# Design review: a nanobody against RayT

The target is the REP element-mobilizing transposase RayT from Algoriphagus.

Target sequence: MPQSLAKVYLHIVFSTKNRISIIQDEVRPLAQAYFVQVGANLGSFTEEIFMMPDHIHWLCTLPRTITIADLVKNVKISSSIKYKELIHRDFEWQKGYGAFSVSQSKLETVKSISKTSWRIIKN

Starting nanobody, numbered sequentially along the chain: QVQLVESGGGLAQAGGSLRLSCAASGRTLYRYITAWFRQPPGKEREFVAAGVGGYSKAYYADSVKGRFTISRDNAKNTVYLQMNSLKPEDTAVYYCAALDGSTSGSFPVTLYWGQGTQVTVSS

Computed backbone of the complex, before any changes:
């Protein structure tokens, strides 16, 4: 019986509303764990996540059953609500996002980039 | 609802090791973020470690990174914290927590806490 194989890696980027630096180092590990769990519950496997004070880089798989727009919408909704509790009561994500395909052969290169280098690359 | 019971605390010497357990009942932890917090004497509760269900990925406070390891046994519905290279500043009441990652956070009870277990590290 033939098998279908689809592996789509995405680099998703979006920022806090007005790029406010509101994600503090003390809470960042828990916030990252929450985000990864929400993604997993939607069928998206996280390869790496880097939360900076004012934005996020999310390297993940696209589930075969939902669109990029639905994936991003659902993680933003869930995390925005929870981060008002975990980070700051005024927490909001900026509308919009970047989503870029990543080849499997470049995956390890993208993973090795430091959190500072993510800022430089995004620009 | 989820009930969490910590065990395995006690007295250790600096440089020693302890393993904390957090047994969950009421619900399986598959979709929950599981985490450890600690409250040092006279200080506010602080984040220690968080684990994501179904993954090996874990996130740590900088102060414990490389020394502490969070893990999970889904069959036993139990979360562990392996604490190595203990220091006197690790002295605290350690709390297990579970955070529901499958909801948008619309209910007021989204974070479950254990009762805590005392860890004391002498010099």
């Amino acid at each position: 019986m033939p098998q279908s194989l689809a592996k789509v890696y995405l680099h998703i980027v979006f920022s806090t509303k007005n790029r406010i630096s509101i994600i503090q180092d003390e809470v960042r590990p828990l916030a990252q764990a929450y985000f990864v769990q929400v993604g997993a519950n939607l069928g998206s496997f996280t390869e790496e996540i880097f939360m900076m004070p004012d934005h996020i880089h999310w390297l993940c798989t696209l589930p075969r059953t939902i669109t990029i727009a639905d994936l991003v919408k659902n993680v933003k909704i869930s995390s925005s609500i929870k981060y008002k509790e975990l980070i700051h009561r005024d927490f909001e994500w900026q509308k919009g996002y970047g989503a870029f395909s990543v080849s499997q052969s470049k995956l390890e290169t993208v993973k090795s980039i430091s959190k500072t280098s993510w800022r430089i690359i995004k620009n | 609802q989820v009930q969490l019971v910590e065990s395995g605390g006690g007295l250790a010497q600096a440089g020693g090791s302890l393993r904390l357990s957090c047994a969950a009942s009421g619900r399986t932890l598959y979709r929950y973020i599981t985490a450890w917090f600690r409250q040092p004497p006279g200080k506010e509760r602080e984040f220690v470690a968080a684990g994501v269900g179904g993954y090996s990925k874990a996130y740590y406070a900088d102060s414990v990174k490389g020394r502490f390891t969070i893990s999970r046994d889904n069959a036993k519905n139990t979360v562990y914290l392996q604490m190595n290279s203990l220091k006197p500043e690790d002295t605290a009441v350690y709390y297990c927590a579970a955070l529901d990652g499958s909801t948008s956070g619309s209910f007021p009870v989204t974070l479950y806490w254990g009762q805590g277990t005392q860890v004391t590290v002498s010099s």

Every structure and binding outcome here is a computed prediction, not a measurement.

## The CDR loops around target V36 and Q37

Trial 1 makes Y55→M in CDR2, where the tyrosine lies against target V36, A40 and F45. This variant is predicted to be a weaker binder than the template, meaning the best design so far, here the starting nanobody. The methionine cannot be placed reliably, so lost aromatic packing is only a possible explanation. Y55 stays.

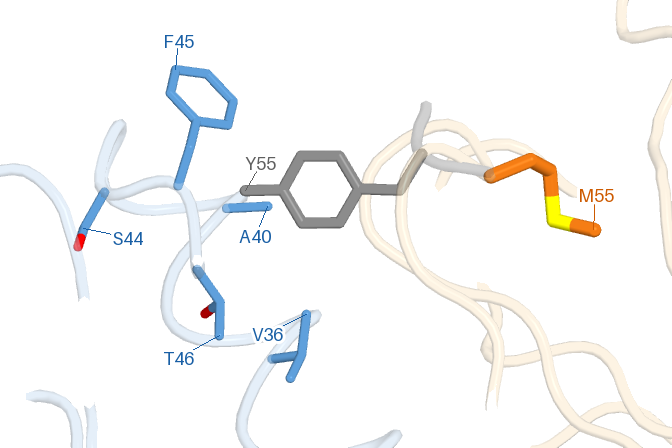
Y55→M near target V36, A40 and F45, with the old side chain gray, the new one orange and target residues blue. Throughout, dashed lines are the polar contacts of just the one model drawn; the discussion ignores those that don't recur across predictions.

Trial 2 pairs V52→T in CDR2 with G101→A in CDR3. The valine touches target A33, V36 and Q37, and the glycine backbone hydrogen-bonds to target N41. Predicted affinity stands above the template's, and both changes are carried forward. T52 gives up target A33, while A101 keeps the backbone bond and adds packing with target Y34 and Q37. Binder K57 also gains target V36, and binder L99 gains target L86. The added methyl may fill a small gap, though this trial cannot separate the changes.

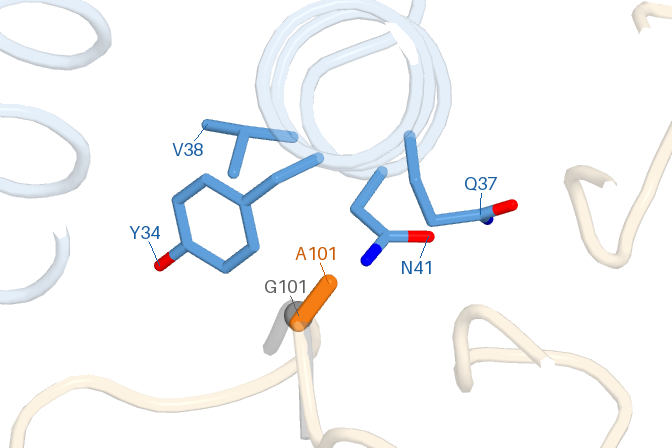
G101→A among target Y34, Q37, V38 and N41.

Trial 3 makes I33→V in CDR1, shortening a side chain that meets target L30, A33, Y34 and Q37. The resulting binder is a stronger predicted hit and becomes the template. Valine retains all but L30; binder A50 also loses its packing with target L30, and binder L99 with target L86. Lost contacts do not explain a gain, although the smaller residue may seat more easily against the helix.

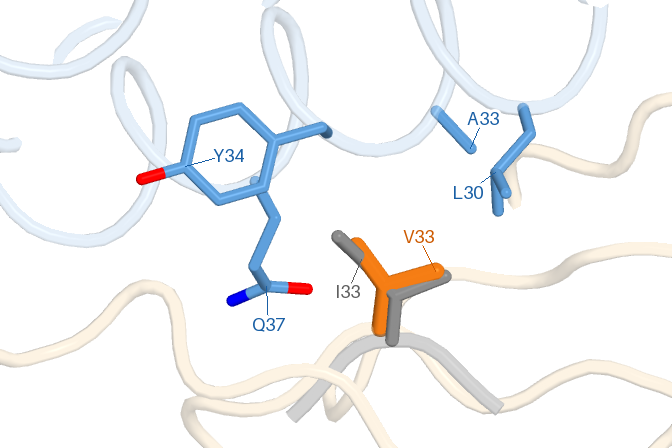
I33→V facing target L30, A33, Y34 and Q37.

Trial 4 makes D100→L in CDR3, where the aspartate only grazes target Y34. The variant is no different from the template in predicted binding and is not kept. Leucine is just as peripheral, though the backbone of binder S102 gains a hydrogen bond to target S78. A hydrophobic side chain probably finds little to bury here.

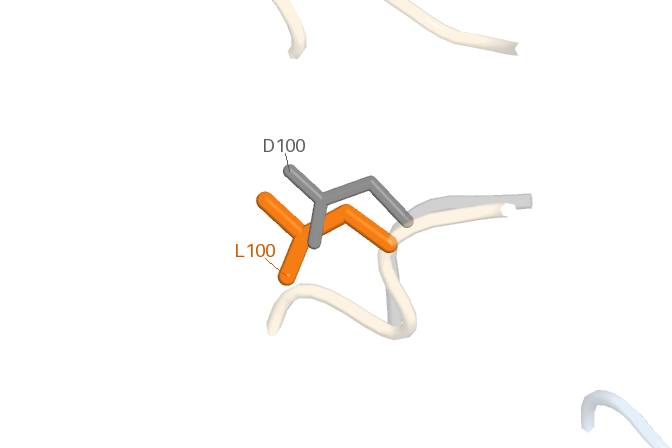
D100→L, with no target residue near enough to draw.

Trial 5 combines A50→W in CDR2 with S102→T in CDR3. The alanine lightly brushes target L30 and A33, as the serine does target N41. Computed affinity falls far below the template's, and both changes are dropped. Tryptophan presses against target P29, L30 and A33, while threonine stays marginal. Binder F47 loses target L30, and binder L99 loses target K82. The large ring plausibly wedges the surfaces apart, but a contribution from threonine cannot be excluded.

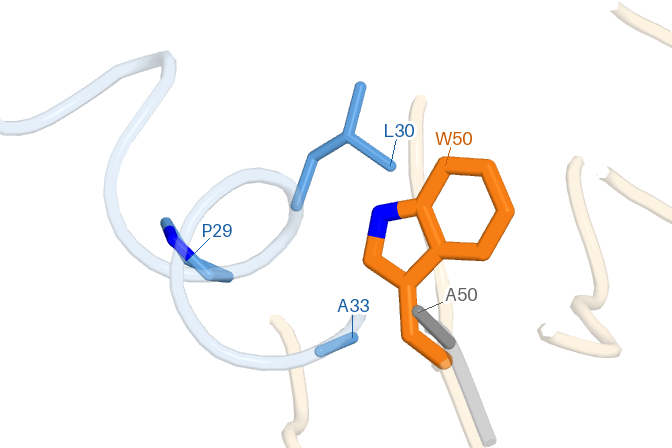
A50→W beside target P29, L30 and A33.

Trial 6 joins Y32→I in CDR1 with A101→P. The tyrosine hardly reaches target Q37; the alanine contacts target Y34 and Q37 and bonds through its backbone to target N41. This binder is modelled as a comparable hit, leaving the template unchanged. Isoleucine remains peripheral. Proline, which has no backbone NH, loses the N41 bond but adds target V38, and binder Y55 loses a hydrogen bond to the backbone of target T46. Extra packing may offset the missing bonds.

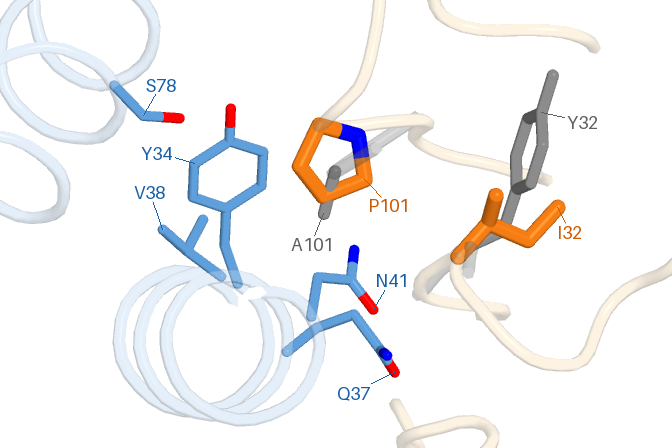
A101→P and Y32→I with target Y34, Q37, V38 and N41.

Trial 7 makes T52→V, reverting a residue that rests on target V36 and Q37. The variant is predicted to bind about as well as the template, so T52 remains. Valine recovers the contact with target A33. Since these similarly shaped side chains appear interchangeable, G101→A is the likelier source of the gain in trial 2.

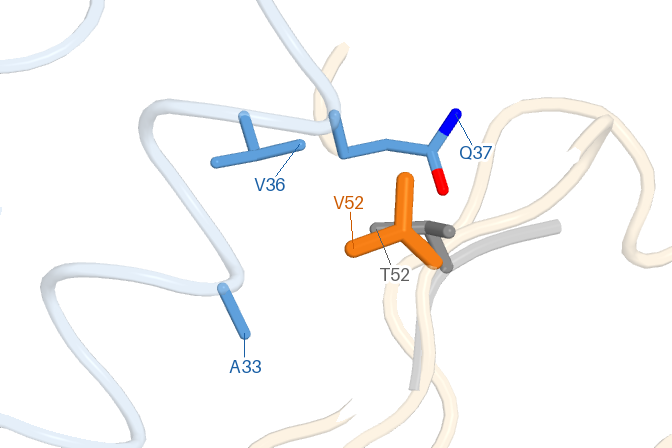
T52→V against target A33, V36 and Q37.

Trial 8 makes Y32→T, again replacing the tyrosine that skims target Q37. Expected affinity is level with the template's, and the change is set aside. Threonine makes the same faint contact, suggesting that the ring contributes little to the interface.

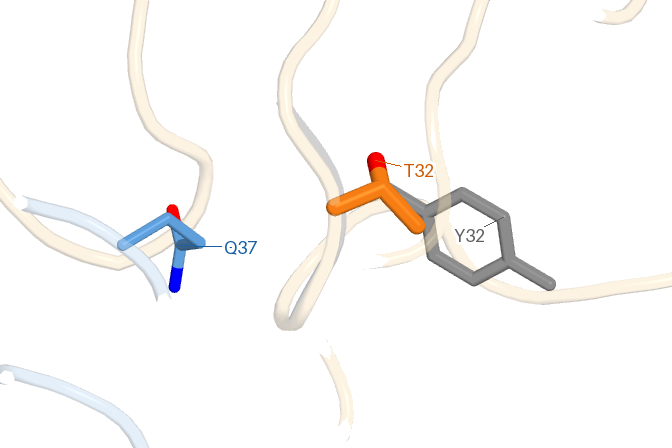
Y32→T near target Q37.

## The flanks at target E85, L30 and N41

Trial 9 makes L111→K in CDR3, where the leucine has no lasting contact with the target. The lysine-bearing binder is a stronger predicted hit and becomes the template. K111 forms a salt bridge with target E85. Nearby, binder F107 settles against target K84 and E85 and the backbone of binder S102 bonds to target S78, while binder L99 loses target K82. The charge pair probably helps hold CDR3 against this helix.

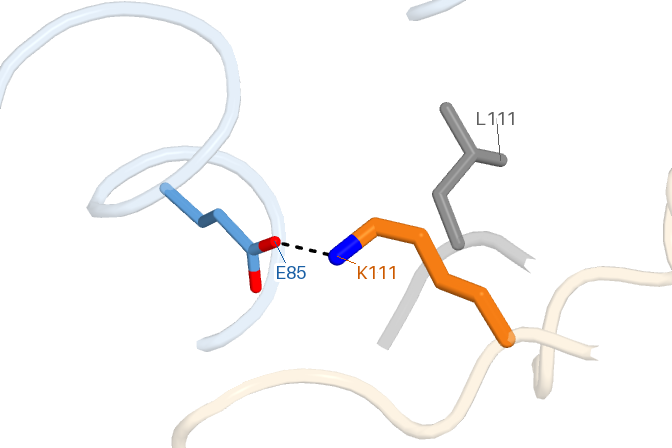
L111→K and target E85.

Trial 10 makes A50→V alone, at the alanine lying just within reach of target L30 and A33. The variant is a weaker binder than the template in the prediction, so A50 stays. Valine contacts target P29, L30 and A33, and binder K57 and L99 gain target T46 and K82, respectively. However, binder Y59 loses target I49 and binder S102 loses its bond to target S78. As with tryptophan, added bulk seems to buy local contact at the expense of the wider fit.

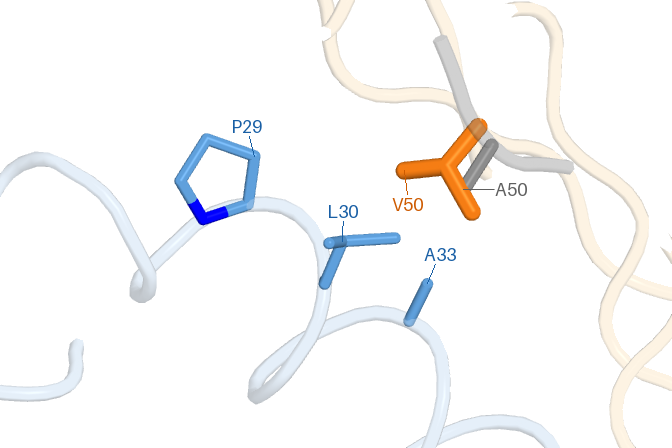
A50→V beside target P29, L30 and A33.

Trial 11 makes R31→G in CDR1. The arginine lies against target N41 and hydrogen-bonds to it through both backbone and side chain. Predicted affinity stands level with the template's, and R31 is retained. Glycine preserves only the bond from its own backbone, which suggests that the side chain is dispensable.

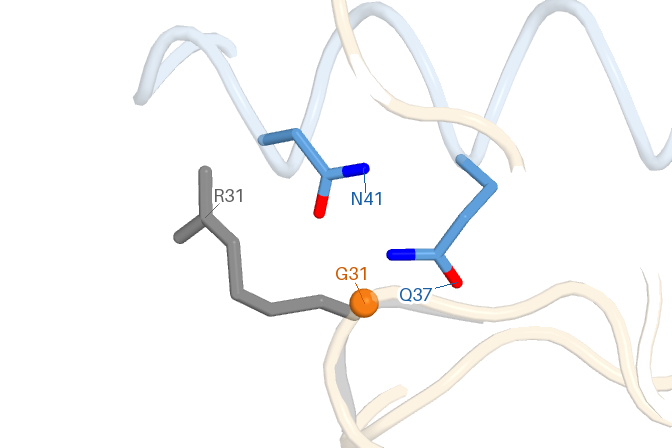
R31→G near target Q37 and N41.

## CDR3 along target S78 to E85, and the CDR2 face

Trial 12 combines P108→V and V109→G in CDR3. The proline grazes target E85; the valine contacts target K82 and E85 and makes a backbone hydrogen bond to the latter. This binder is a predicted hit comparable to the template and is not adopted. V108 now meets target S78 and I81, and the G109 backbone bonds to target Y34 and K82. Binder L99, D100 and T103 gain contacts, but binder F107 leaves target K84 and E85. The loop apparently trades one workable arrangement for another.

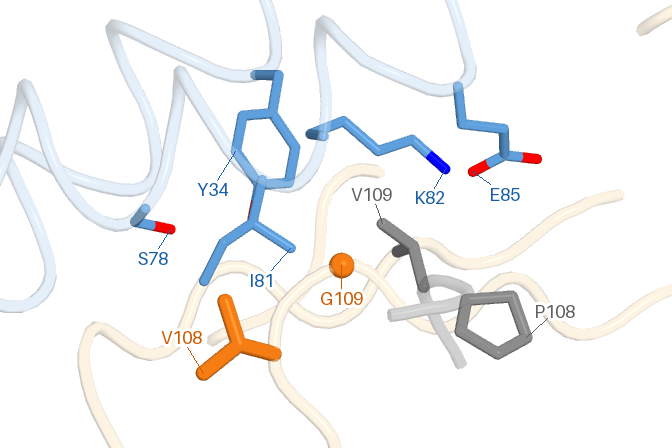
P108→V and V109→G with target Y34, S78, I81, K82 and E85.

Trial 13 makes G53→S in CDR2, where the glycine backbone hydrogen-bonds to target Q37. The variant is essentially no different from the template in computed binding, and G53 stays. Serine keeps that bond and adds one from its hydroxyl to the same glutamine. The new bond may merely repay the cost of taking these polar groups out of water.

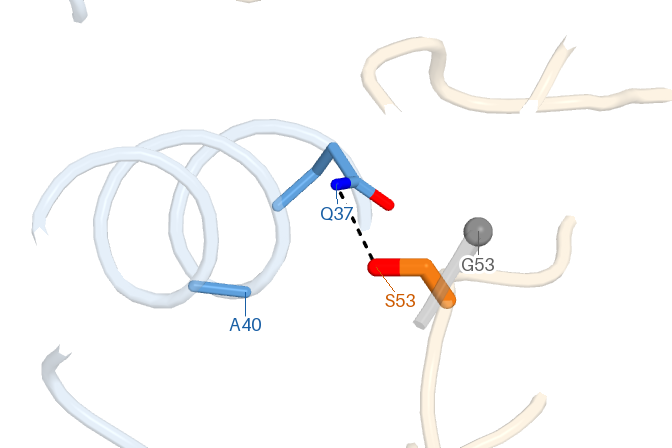
G53→S near target Q37 and A40.

Trial 14 makes F107→Y, adding a hydroxyl to the CDR3 ring that covers target K84 and E85. Modelled affinity is level with that of the template, which keeps F107. Tyrosine covers the same residues, so the shared ring probably supplies the contact.

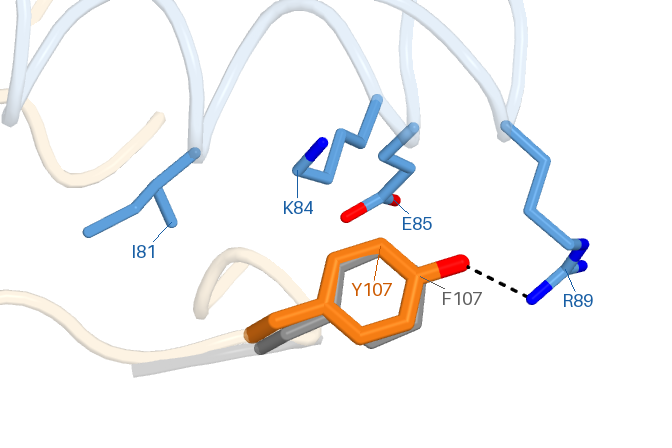
F107→Y among target I81, K84, E85 and R89.

Trial 15 pairs Y32→N with S102→G. The tyrosine is at the fringe of target Q37, while the serine backbone bonds to target S78 and K82. The binder is predicted to be a hit on a par with the template, and neither change is kept. Both new residues make only glancing contact. Binder R31 loses its bond to the backbone of target N41 and binder F107 loses target K84, while binder L99 gains target L86. These contacts do not readily explain the even result.

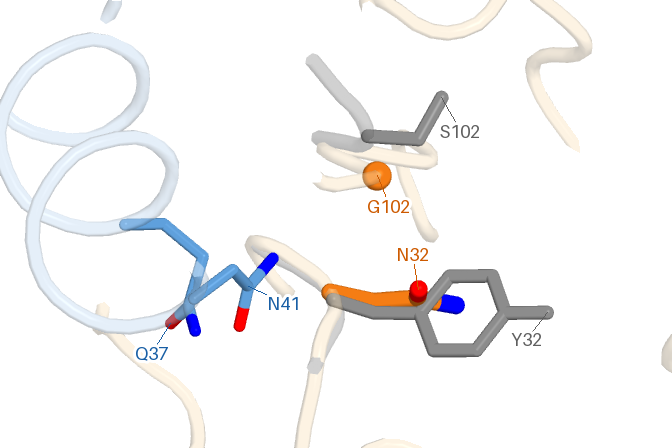
Y32→N and S102→G with target Q37 and N41.

Trial 16 makes Y59→F in CDR2, where the tyrosine spans target P29, Q32, A33, V36 and I49. The variant matches the template in predicted binding, so Y59 remains. Phenylalanine spans the same patch, implying that the hydroxyl matters little.

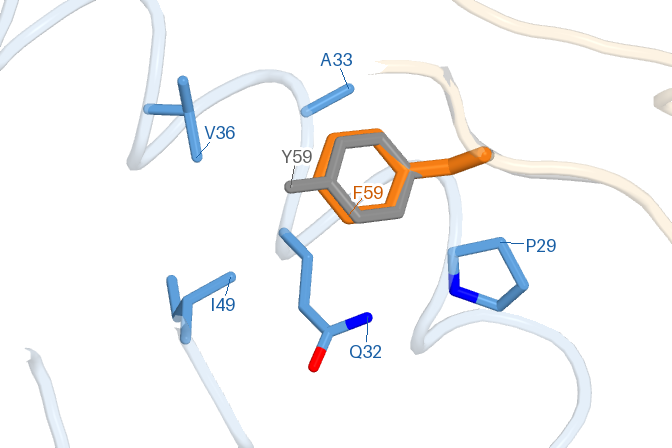
Y59→F over target P29, Q32, A33, V36 and I49.

Trial 17 combines Y59→N, on that same patch, with G105→S at a CDR3 glycine that scarcely meets target I81. Predicted affinity stands below the template's, and both changes are dropped. Asparagine touches target P29 and hydrogen-bonds to target Q32 but no longer reaches A33, V36 or I49; serine stays peripheral. Binder K57 loses target V36 and its bond to the backbone of target E47, and binder F107 loses target E85. Removing the ring from a largely nonpolar patch is the likeliest cause, though it is not tested alone.

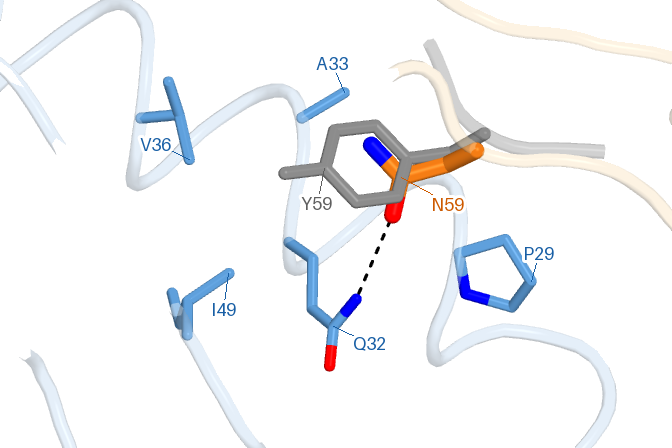
Y59→N over target P29, Q32, A33, V36 and I49.

## The whole interface

The best design overall is the template from trial 9, carrying I33→V, V52→T, G101→A and L111→K. It is predicted to bind far better than the starting nanobody, and its interface is modelled with confidence.

Final sequence: QVQLVESGGGLAQAGGSLRLSCAASGRTLYRYVTAWFRQPPGKEREFVAAGTGGYSKAYYADSVKGRFTISRDNAKNTVYLQMNSLKPEDTAVYYCAALDASTSGSFPVTKYWGQGTQVTVSS

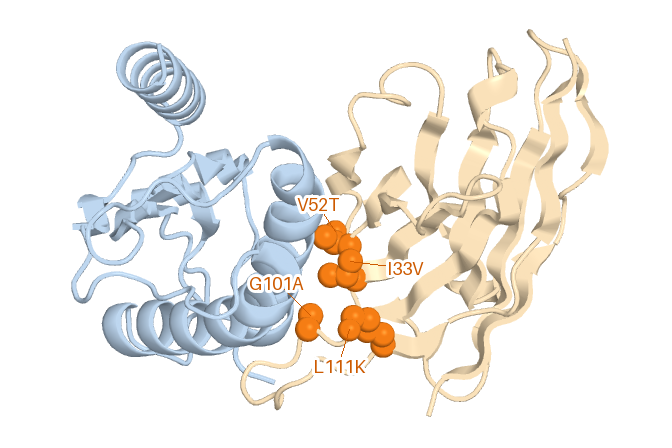
The final complex, with the target pale blue, the binder pale orange and side chains that differ from the start as orange spheres.

The predictions favor a closely fitted, mostly nonpolar face against the target helix from P29 to Q37. Binder framework residues F37 and F47 and CDR3's L99 cover target L30, though none is varied. On the binder, position 33 prefers valine to isoleucine, 52 accepts threonine or valine, and 101 probably benefits from a small nonpolar side chain. Position 59 appears to need an aromatic ring, with or without a hydroxyl, and 55 fares better as tyrosine than methionine.

Around that face, the favored design has backbone hydrogen bonds to target Q37 and N41, plus a lysine at binder 111 paired with target E85. Binder positions 31, 32, 53 and 100 tolerate the changes tried without predicted benefit. The predictions argue against enlarging binder A50 or swapping the ring at 59 for a short polar group, and against assuming that an added contact improves the fit as a whole.